A binder for the DUF4258 domain-containing protein of a Candidatus Woesearchaeota archaeon faced a mixed surface, with charged, polar and greasy side chains spread over helices, strands and loops. Covering nonpolar groups pays, but burying a charge without a partner costs, so the problem was to do one without the other.

The target sequence: MNEIHFEVTSKLDKRVYVTKSRWELIIKTKHLEMEGKEKEVKGTLTNPDEIRQSVSDDSVYLYYKNYGRLLVSVVVKHKNGDGFIITAYYTDRIKEGKQFYKAK

The starting antibody Fv: VH: EVQLQQSGTVLARPGTSVKMSCKASGYTKKTSEWHWVKQRPGQGLEWIGSIPDLRQDTNYKQKFKGKAKLTAVTSASTAYMEVNSLTNEDSAVYYCTRDDETDAYGYWGQGTLVTVSA VL: DIQMTQTTSSLSASLGDRVTIGCRASQDIDFFTNWYQQKPDGAVRLLIYYLFFSLSGVPSRFSGSGSGTHFSLTISNLEQEDIGTYFCHQENYNPQTFGSGTKLEIK

Predicted starting complex, target first:
Amino acid sequence: MNEIHFEVTSKLDKRVYVTKSRWELIIKTKHLEMEGKEKEVKGTLTNPDEIRQSVSDDSVYLYYKNYGRLLVSVVVKHKNGDGFIITAYYTDRIKEGKQFYKAK
Amino acid sequence: EVQLQQSGTVLARPGTSVKMSCKASGYTKKTSEWHWVKQRPGQGLEWIGSIPDLRQDTNYKQKFKGKAKLTAVTSASTAYMEVNSLTNEDSAVYYCTRDDETDAYGYWGQGTLVTVSA
Amino acid sequence: DIQMTQTTSSLSASLGDRVTIGCRASQDIDFFTNWYQQKPDGAVRLLIYYLFFSLSGVPSRFSGSGSGTHFSLTISNLEQEDIGTYFCHQENYNPQTFGSGTKLEIK
């Protein structure tokens, strides 16, 4: 149940991971479009175009990367250095929040 | 910010159907889902099912398959639930909710009371 | 289906008390447990998401804890406005399930 599906070091130099059970929820139930998109999620975490801090919880960060017509958003909770992926999805806009990082 | 407004109280006869609505305002476009929750008088909350914005693939708790029908009009930020073949067991408050940015149920409607009586 | 069990159906406490409401899952649900408050008028709001994270605007006297199969919501320094029914919820597996609720009353 707590087995890691994948992990990367994010742009914020933090270990970010997702469990197999959480990834299955994302791709089979919440955001079916993310099935098979591990590479894009990893790329969004390592080379984002923008990172925003959530206005609802200041330990939650939204990593965004443009992939043509849509962006990938990867929502991460950072706790004590590590981060875990809460969810990931395609979106057409960046959510309002404090800009924490923006690529040139 | 995001507010969910549900349709008004329904008084219905057994054997009929009811269709209720839930409209979101203040919504920032993203992939999200609508969820519906039933609460009978004096009882707890029971998940009925979900419908995503970008696809019409519904997910139902088994007991509600064929009993409830979820639909959504994404361009109008409105979700609907139809409950058919009404019985006294269907008398309840029905809530709609939406996932927030973390996929938690951060937004709740005020509930729609459905009363089924002969 | 995963059962979420709240063995305490009602609880009476005094203003200023520290109250803990428990919830047990029938199997490991990781940390994907949420807590909701339902006010007497029926209004429902999310308090704690994913075990211990509070939404902005939720008073700091609300906190969550637990792991795996055992979870709790703690309300410190109880206030009159805290009356209502509290539900735990798992969203790690479909069908999603709620606890039966714990009604909190002020003596």

All structures, and all judgments of whether an edit helped binding, were computed rather than measured. Residues are numbered sequentially along each chain; those marked VH or VL are the binder's, and the rest are the target's.

## Variant 1: proline and aromatics

VH T102→P, VL F31→W and VL Y49→F were applied to the starting design, the first incumbent, which had no reliable pose and thus no assignable contacts. With these edits in place, the binder was predicted to underperform the incumbent. Its placement remained uncertain, leaving the loss unexplained.

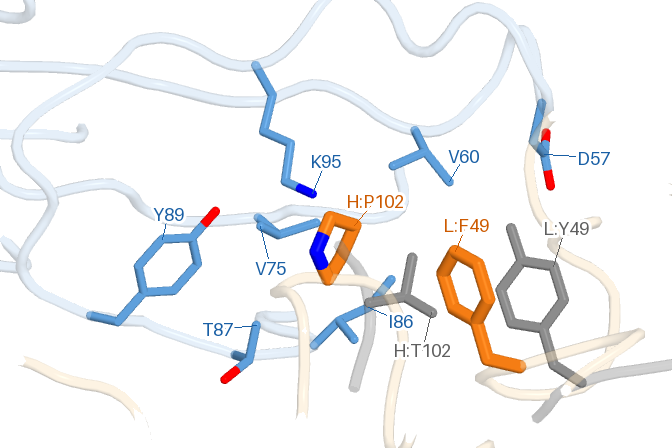
VH T102→P and VL Y49→F near target D57, V60 and I86, with old side chains gray, new ones orange and target residues blue. The close-ups each come from a single predicted structure, whose polar contacts are dashed; the text counts only contacts that most of the models share.

## Variant 2: acid to aromatic

VH D103→Y replaced an acid of unknown contacts in CDR-H3. The edit left the modelled binder no more or less sticky, and still without a dependable pose.

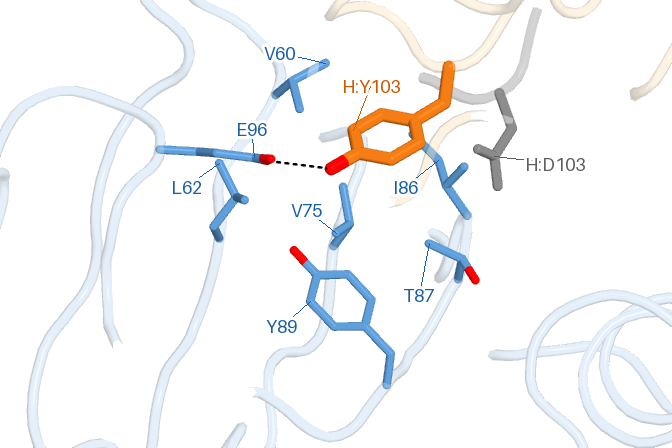
VH D103→Y near target V60, I86 and Y89, with the old binder laid onto the new pose.

## Variant 3: serines and a glutamate

VH D103→S, VL Y50→S and VL L55→E again changed residues with no established partners. Predicted binding deteriorated. Removing two large, largely nonpolar side chains may have cost packing surface, but no trustworthy pose was available to confirm this.

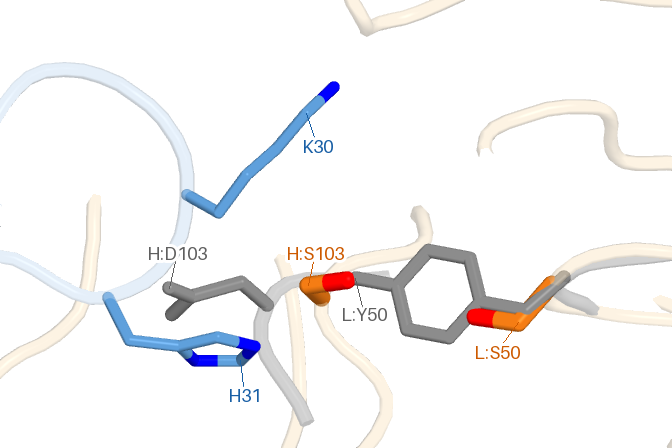
VH D103→S and VL Y50→S near target K30 and H31, with the old binder laid onto the new pose.

## Variant 4: three loops

VH T31→R, VH E101→I and VL N92→L altered three polar residues whose contacts were unknown. So edited, the binder was predicted to match the incumbent, and its position stayed unresolved.

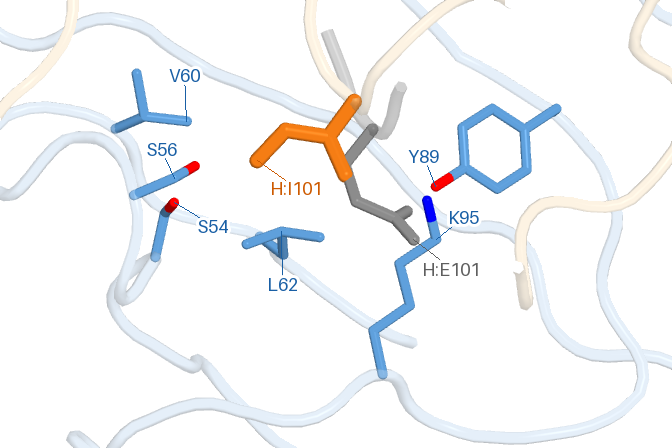
VH E101→I near target V60, L62 and Y89.

## Variant 5: CDR-L3

VL E91→S, VL N92→V and VL Y93→L rewrote a stretch with no known partners. Computed stickiness was about the same, and no convincing pose emerged.

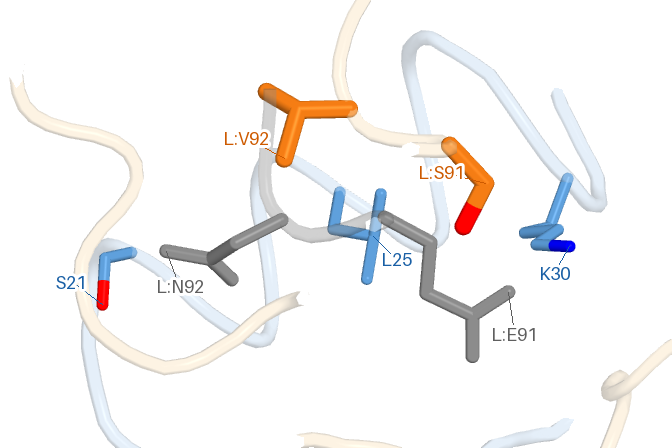
VL E91→S and VL N92→V near target S21, L25 and K30.

## Variant 6: a ring in CDR-H1

VH T28→Y enlarged a threonine that had no assignable contacts. Predicted binding improved, making this the incumbent. A credible pose appeared, although the tyrosine only grazed R93, too little to explain the gain.

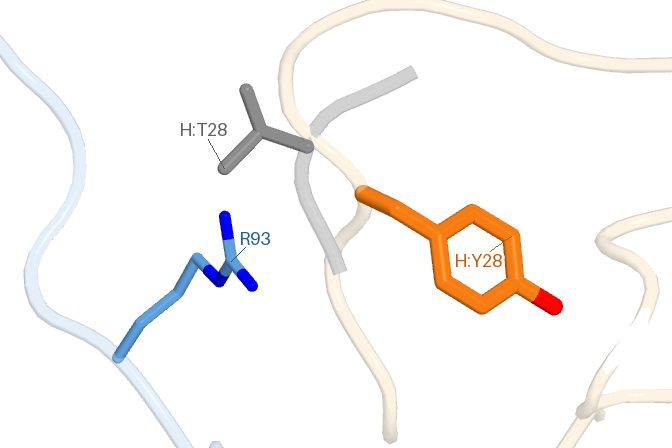
VH T28→Y beside target R93.

## Variant 7: CDR-H1 and CDR-H3

VH Y28→T was combined with VH T31→K, VH T102→I and VH D103→I. Besides the tyrosine's brush with R93, VH T31 had hydrogen-bonded to H31 and Y90 and packed on Y89. VH T102 had touched V60 and I86, and VH D103 had hydrogen-bonded to H31 and T87.

With these edits, the binder was predicted to fall behind the incumbent. The pose became unreliable again, plausibly through losing the tyrosine, though any of the edits could have contributed.

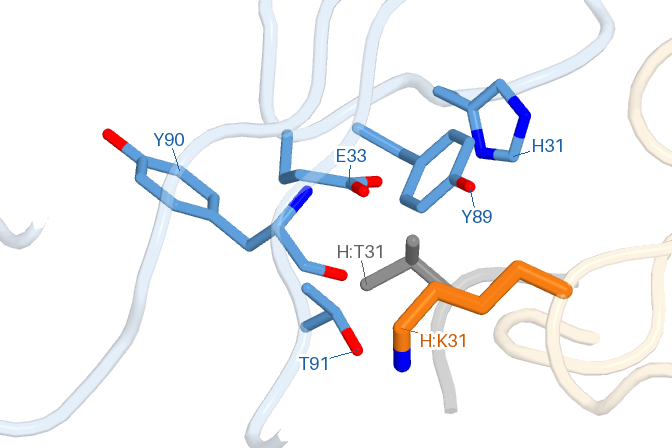
VH T31→K near target H31, Y89 and Y90.

## Variant 8: amide to acid

VL N94→D changed a residue in marginal contact with T29. The modelled binder was about as sticky as before. The aspartate found no lasting partner, suggesting that this position contributed little in that pose.

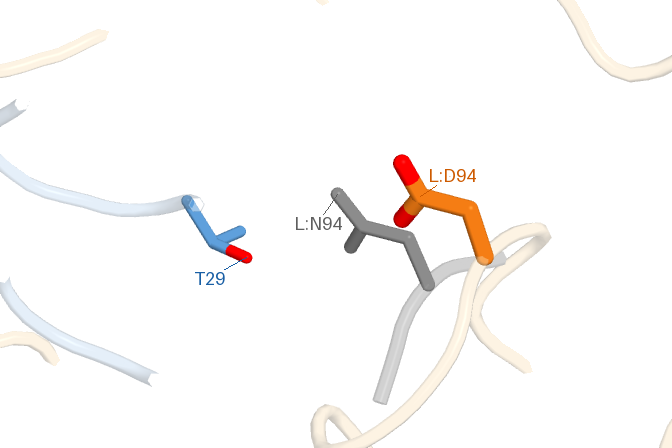
VL N94→D beside target T29.

## Variant 9: branched side chains

VH T102→I, VH D103→I and VL E91→V replaced the threonine on V60 and I86, the aspartate bonded to H31 and T87, and a glutamate salt-bridged to K30. Computed binding improved, and the variant became the incumbent.

The pose shifted. VH I102 packed on V60 and E96, VH I103 lay against S56, and VL V91 skimmed R22 and L25. VL Y93 gained S21, while CDR-H1 lost contacts with D92, R93 and K95. The new seating apparently outweighed the lost polar bonds. Both isoleucines had also appeared in variant 7, so their value could not be judged apart from their companions.

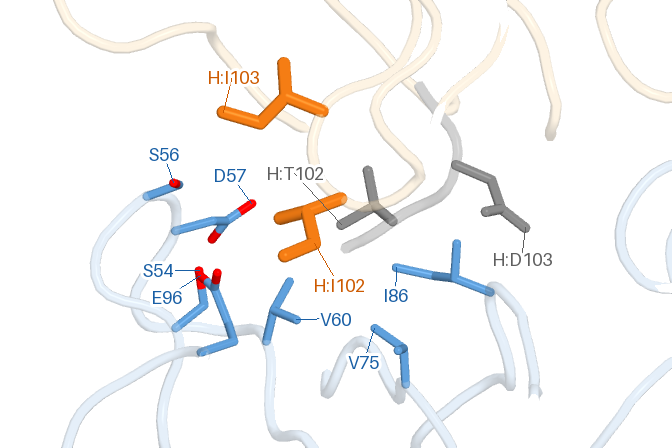
VH T102→I and VH D103→I near target S56, V60 and E96.

## Variant 10: across the VL loops

The edits were VL D30→I, VL F53→T, VL N92→E and VL N94→L. The aspartate had grazed N2 and T19, and the phenylalanine had packed on K77 and F84. VL N92 had hydrogen-bonded to S21, while VL N94 lightly touched L25 and T29. Carrying all four, the binder was predicted to outperform the incumbent, and replaced it.

VL T53 hydrogen-bonded to K77, VL E92 kept the S21 bond and added packing, and VL I30 brushed Y17 and T19. VL L94 settled on L25, a nonpolar pairing that probably helped, although no edit was isolated.

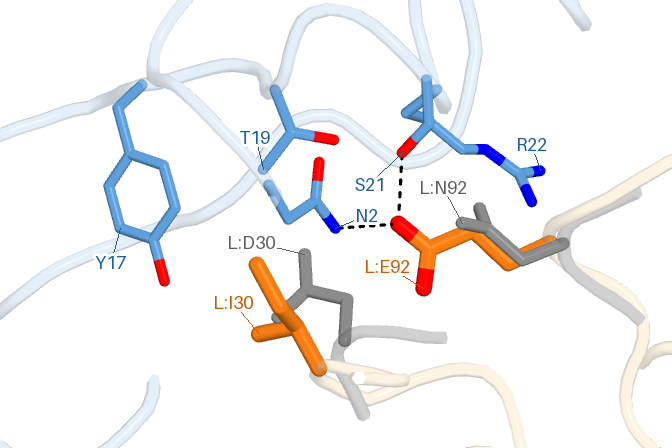
VL N92→E and VL D30→I near target Y17, T19 and S21.

## Variant 11: CDR-L1 and CDR-L2

VL D28→N and VL I30→V altered light contacts with N2 and with Y17 and T19. Alongside them, VL F32→L removed a ring from R22 and F84, and VL Y50→F took the hydroxyl from a ring on I86. The set rendered the modelled binder far less sticky, with no reliable pose. Trimming several neighboring side chains at once may have undone their fit against the target's strands.

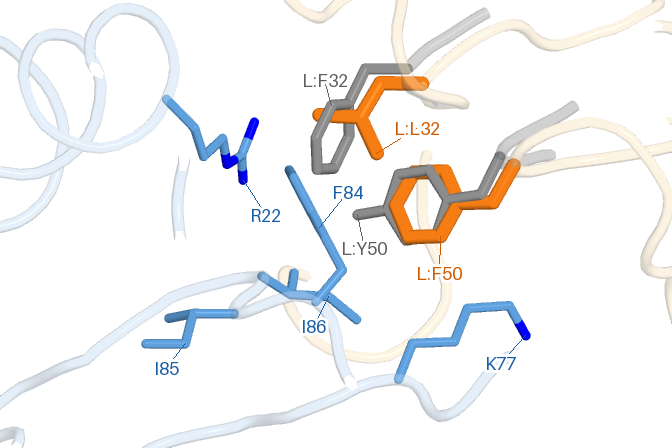
VL F32→L and VL Y50→F near target R22, F84 and I86.

## Variant 12: CDR-L2 and CDR-L3

VL F52→S, VL E92→L and VL Q96→T replaced a ring on K79, the hydrogen-bond partner of S21, and a glutamine with no stable contact. Predicted binding declined.

VL S52 only skimmed D57 and K77, VL L92 packed on R22, and VL T96 found no steady partner. The pose moved, with CDR-H1 gaining contacts while CDR-H3 lost some with H31, T87 and V60. That exchange may have been unfavorable.

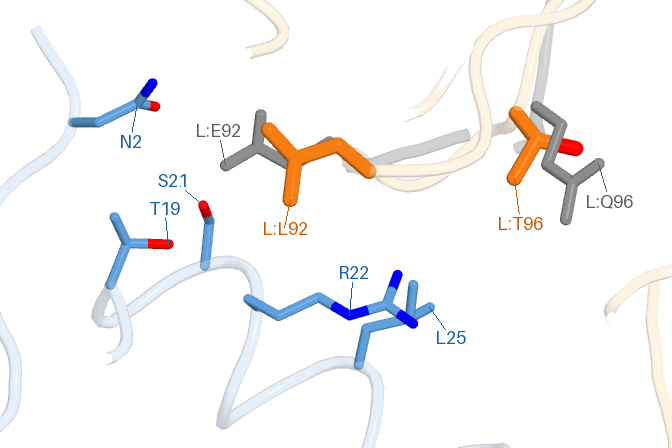
VL E92→L and VL Q96→T near target S21, R22 and L25.

## Variant 13: amides, valine and histidine

VH D57→V, VH E101→N, VH I102→N and VL Y50→H were made together. The old residues had contacted, respectively, L32; H31, T87 and Y89; V60; and I86. With these in place, the binder was predicted to fall far below the incumbent, and its pose became uncertain. Putting more polar groups against the greasy V60 and I86 was a plausible cause.

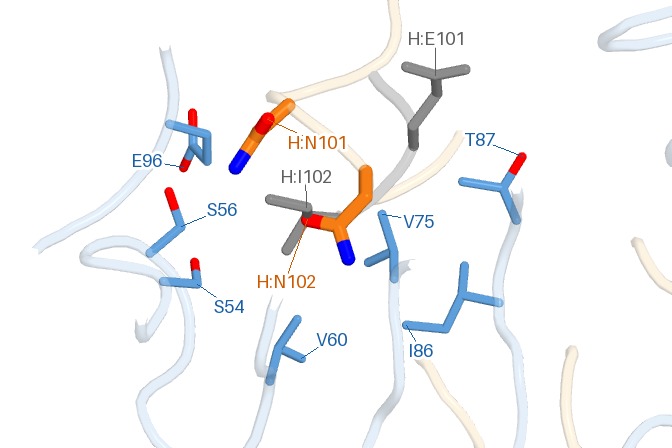
VH I102→N and VH E101→N near target V60, I86 and T87, with the variant laid onto the earlier design's pose.

## Variant 14: CDR-H2 and CDR-H3

VH T58→A, VH A104→E and VH Y105→F changed three residues without persistent target contacts. They made the binder far stickier in the prediction, and all were carried into a new incumbent.

VH E104 formed salt bridges with both R22 and K30, whereas the other two still made no steady contact. An acid reaching two positive side chains was the likeliest explanation, though it was never tested alone. VL gained contacts with N2, Y17 and I86, while VH E101 lost H31 and T87.

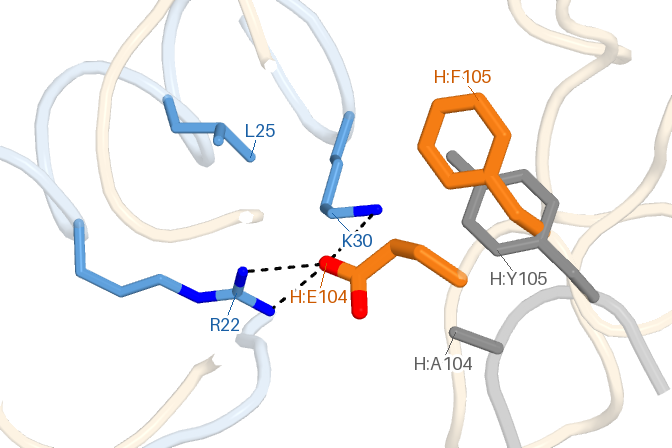
VH A104→E and VH Y105→F near target R22, L25 and K30.

## Variant 15: all three VH loops

VH Y28→T, VH R55→Y and VH E101→T replaced a tyrosine by then without steady contact, an arginine on L32, and an acid close to the like-charged E96. Computed binding deteriorated.

VH Y55 packed on H31, L32 and E33 and hydrogen-bonded to E33, while VH T101 hydrogen-bonded to E96. However, VL I30 lost Y17, T19 and F84. Local gains may have been paid for across the interface, or VH Y28 may still have mattered indirectly.

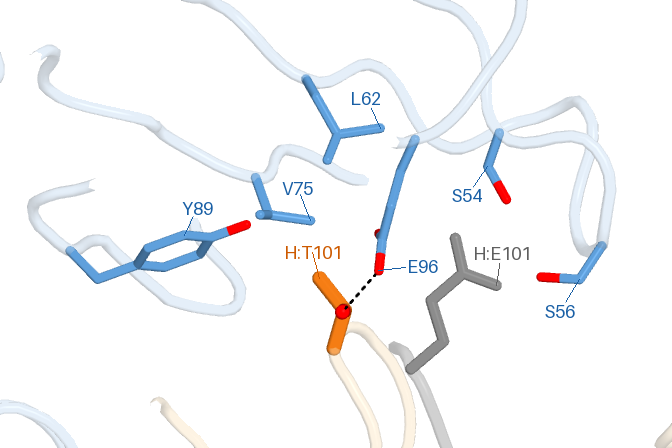
VH E101→T near target Y89 and E96.

## Variant 16: polar and aromatic swaps

VH E101→N, VL F31→I and VL F52→D replaced the acid near E96, a ring on K77 and F84, and the ring on K79. With these edits, the binder was predicted to match the incumbent, which was retained.

VH N101 hydrogen-bonded to H31, VL I31 kept the ring's partners, and VL D52 salt-bridged K77 and K79. Yet VL I30 lost Y17 and T19, and VL E92 lost its backbone bond to R22, so gains and losses probably cancelled.

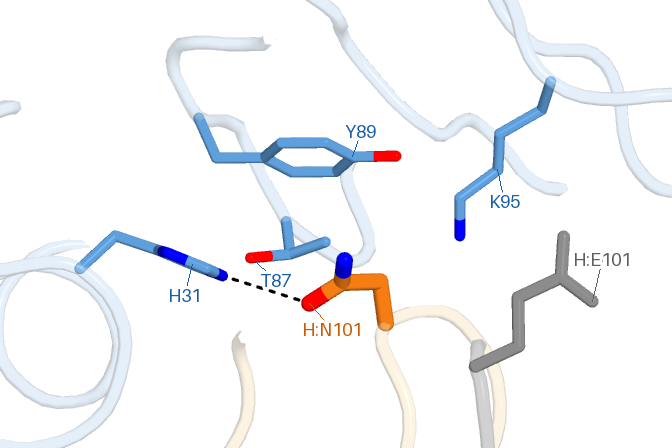
VH E101→N near target H31 and Y89, with the old binder laid onto the new pose.

## What the predictions favored

The best design was variant 14, which accumulated the edits of variants 6, 9, 10 and 14. It had a confidently modelled interface and was predicted to bind far better than the start.

Its sequence: VH: EVQLQQSGTVLARPGTSVKMSCKASGYYKKTSEWHWVKQRPGQGLEWIGSIPDLRQDANYKQKFKGKAKLTAVTSASTAYMEVNSLTNEDSAVYYCTRDDEIIEFGYWGQGTLVTVSA VL: DIQMTQTTSSLSASLGDRVTIGCRASQDIIFFTNWYQQKPDGAVRLLIYYLFTSLSGVPSRFSGSGSGTHFSLTISNLEQEDIGTYFCHQVEYLPQTFGSGTKLEIK

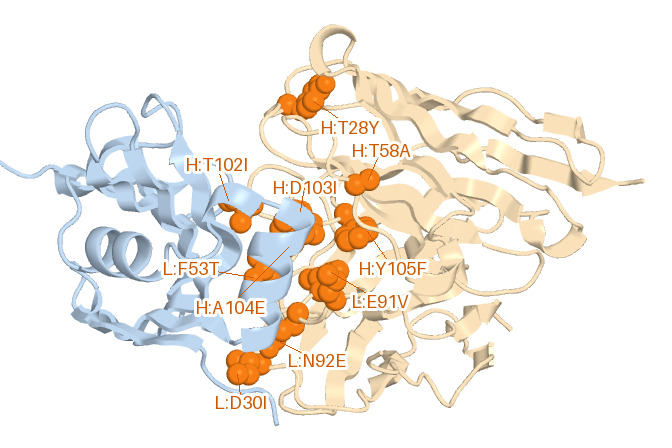
The whole final complex, with the target pale blue, the binder pale orange and side chains differing from the start as orange spheres.

The predictions favored acids facing the target's helical basic residues: VH E33, VH D99 and VH E104 all paired with K30, and the last also with R22. They favored substantial hydrophobic or aromatic side chains over the strands, with VL I30 and VL F31 on F84, VL F32 and VL Y50 on I86, and VH I102 on V60. Hydrogen bonds completed the fit, from VL Y49 to D57, VL T53 to K77, and CDR-L3 to N2 and R22.

The changes to avoid, inferred from combined edits, were trimming this nonpolar cover, making it polar, and adding local bonds at the expense of packing elsewhere. Every variant that replaced VL Y50 or removed VH Y28 was predicted to bind worse, though neither change was tested alone.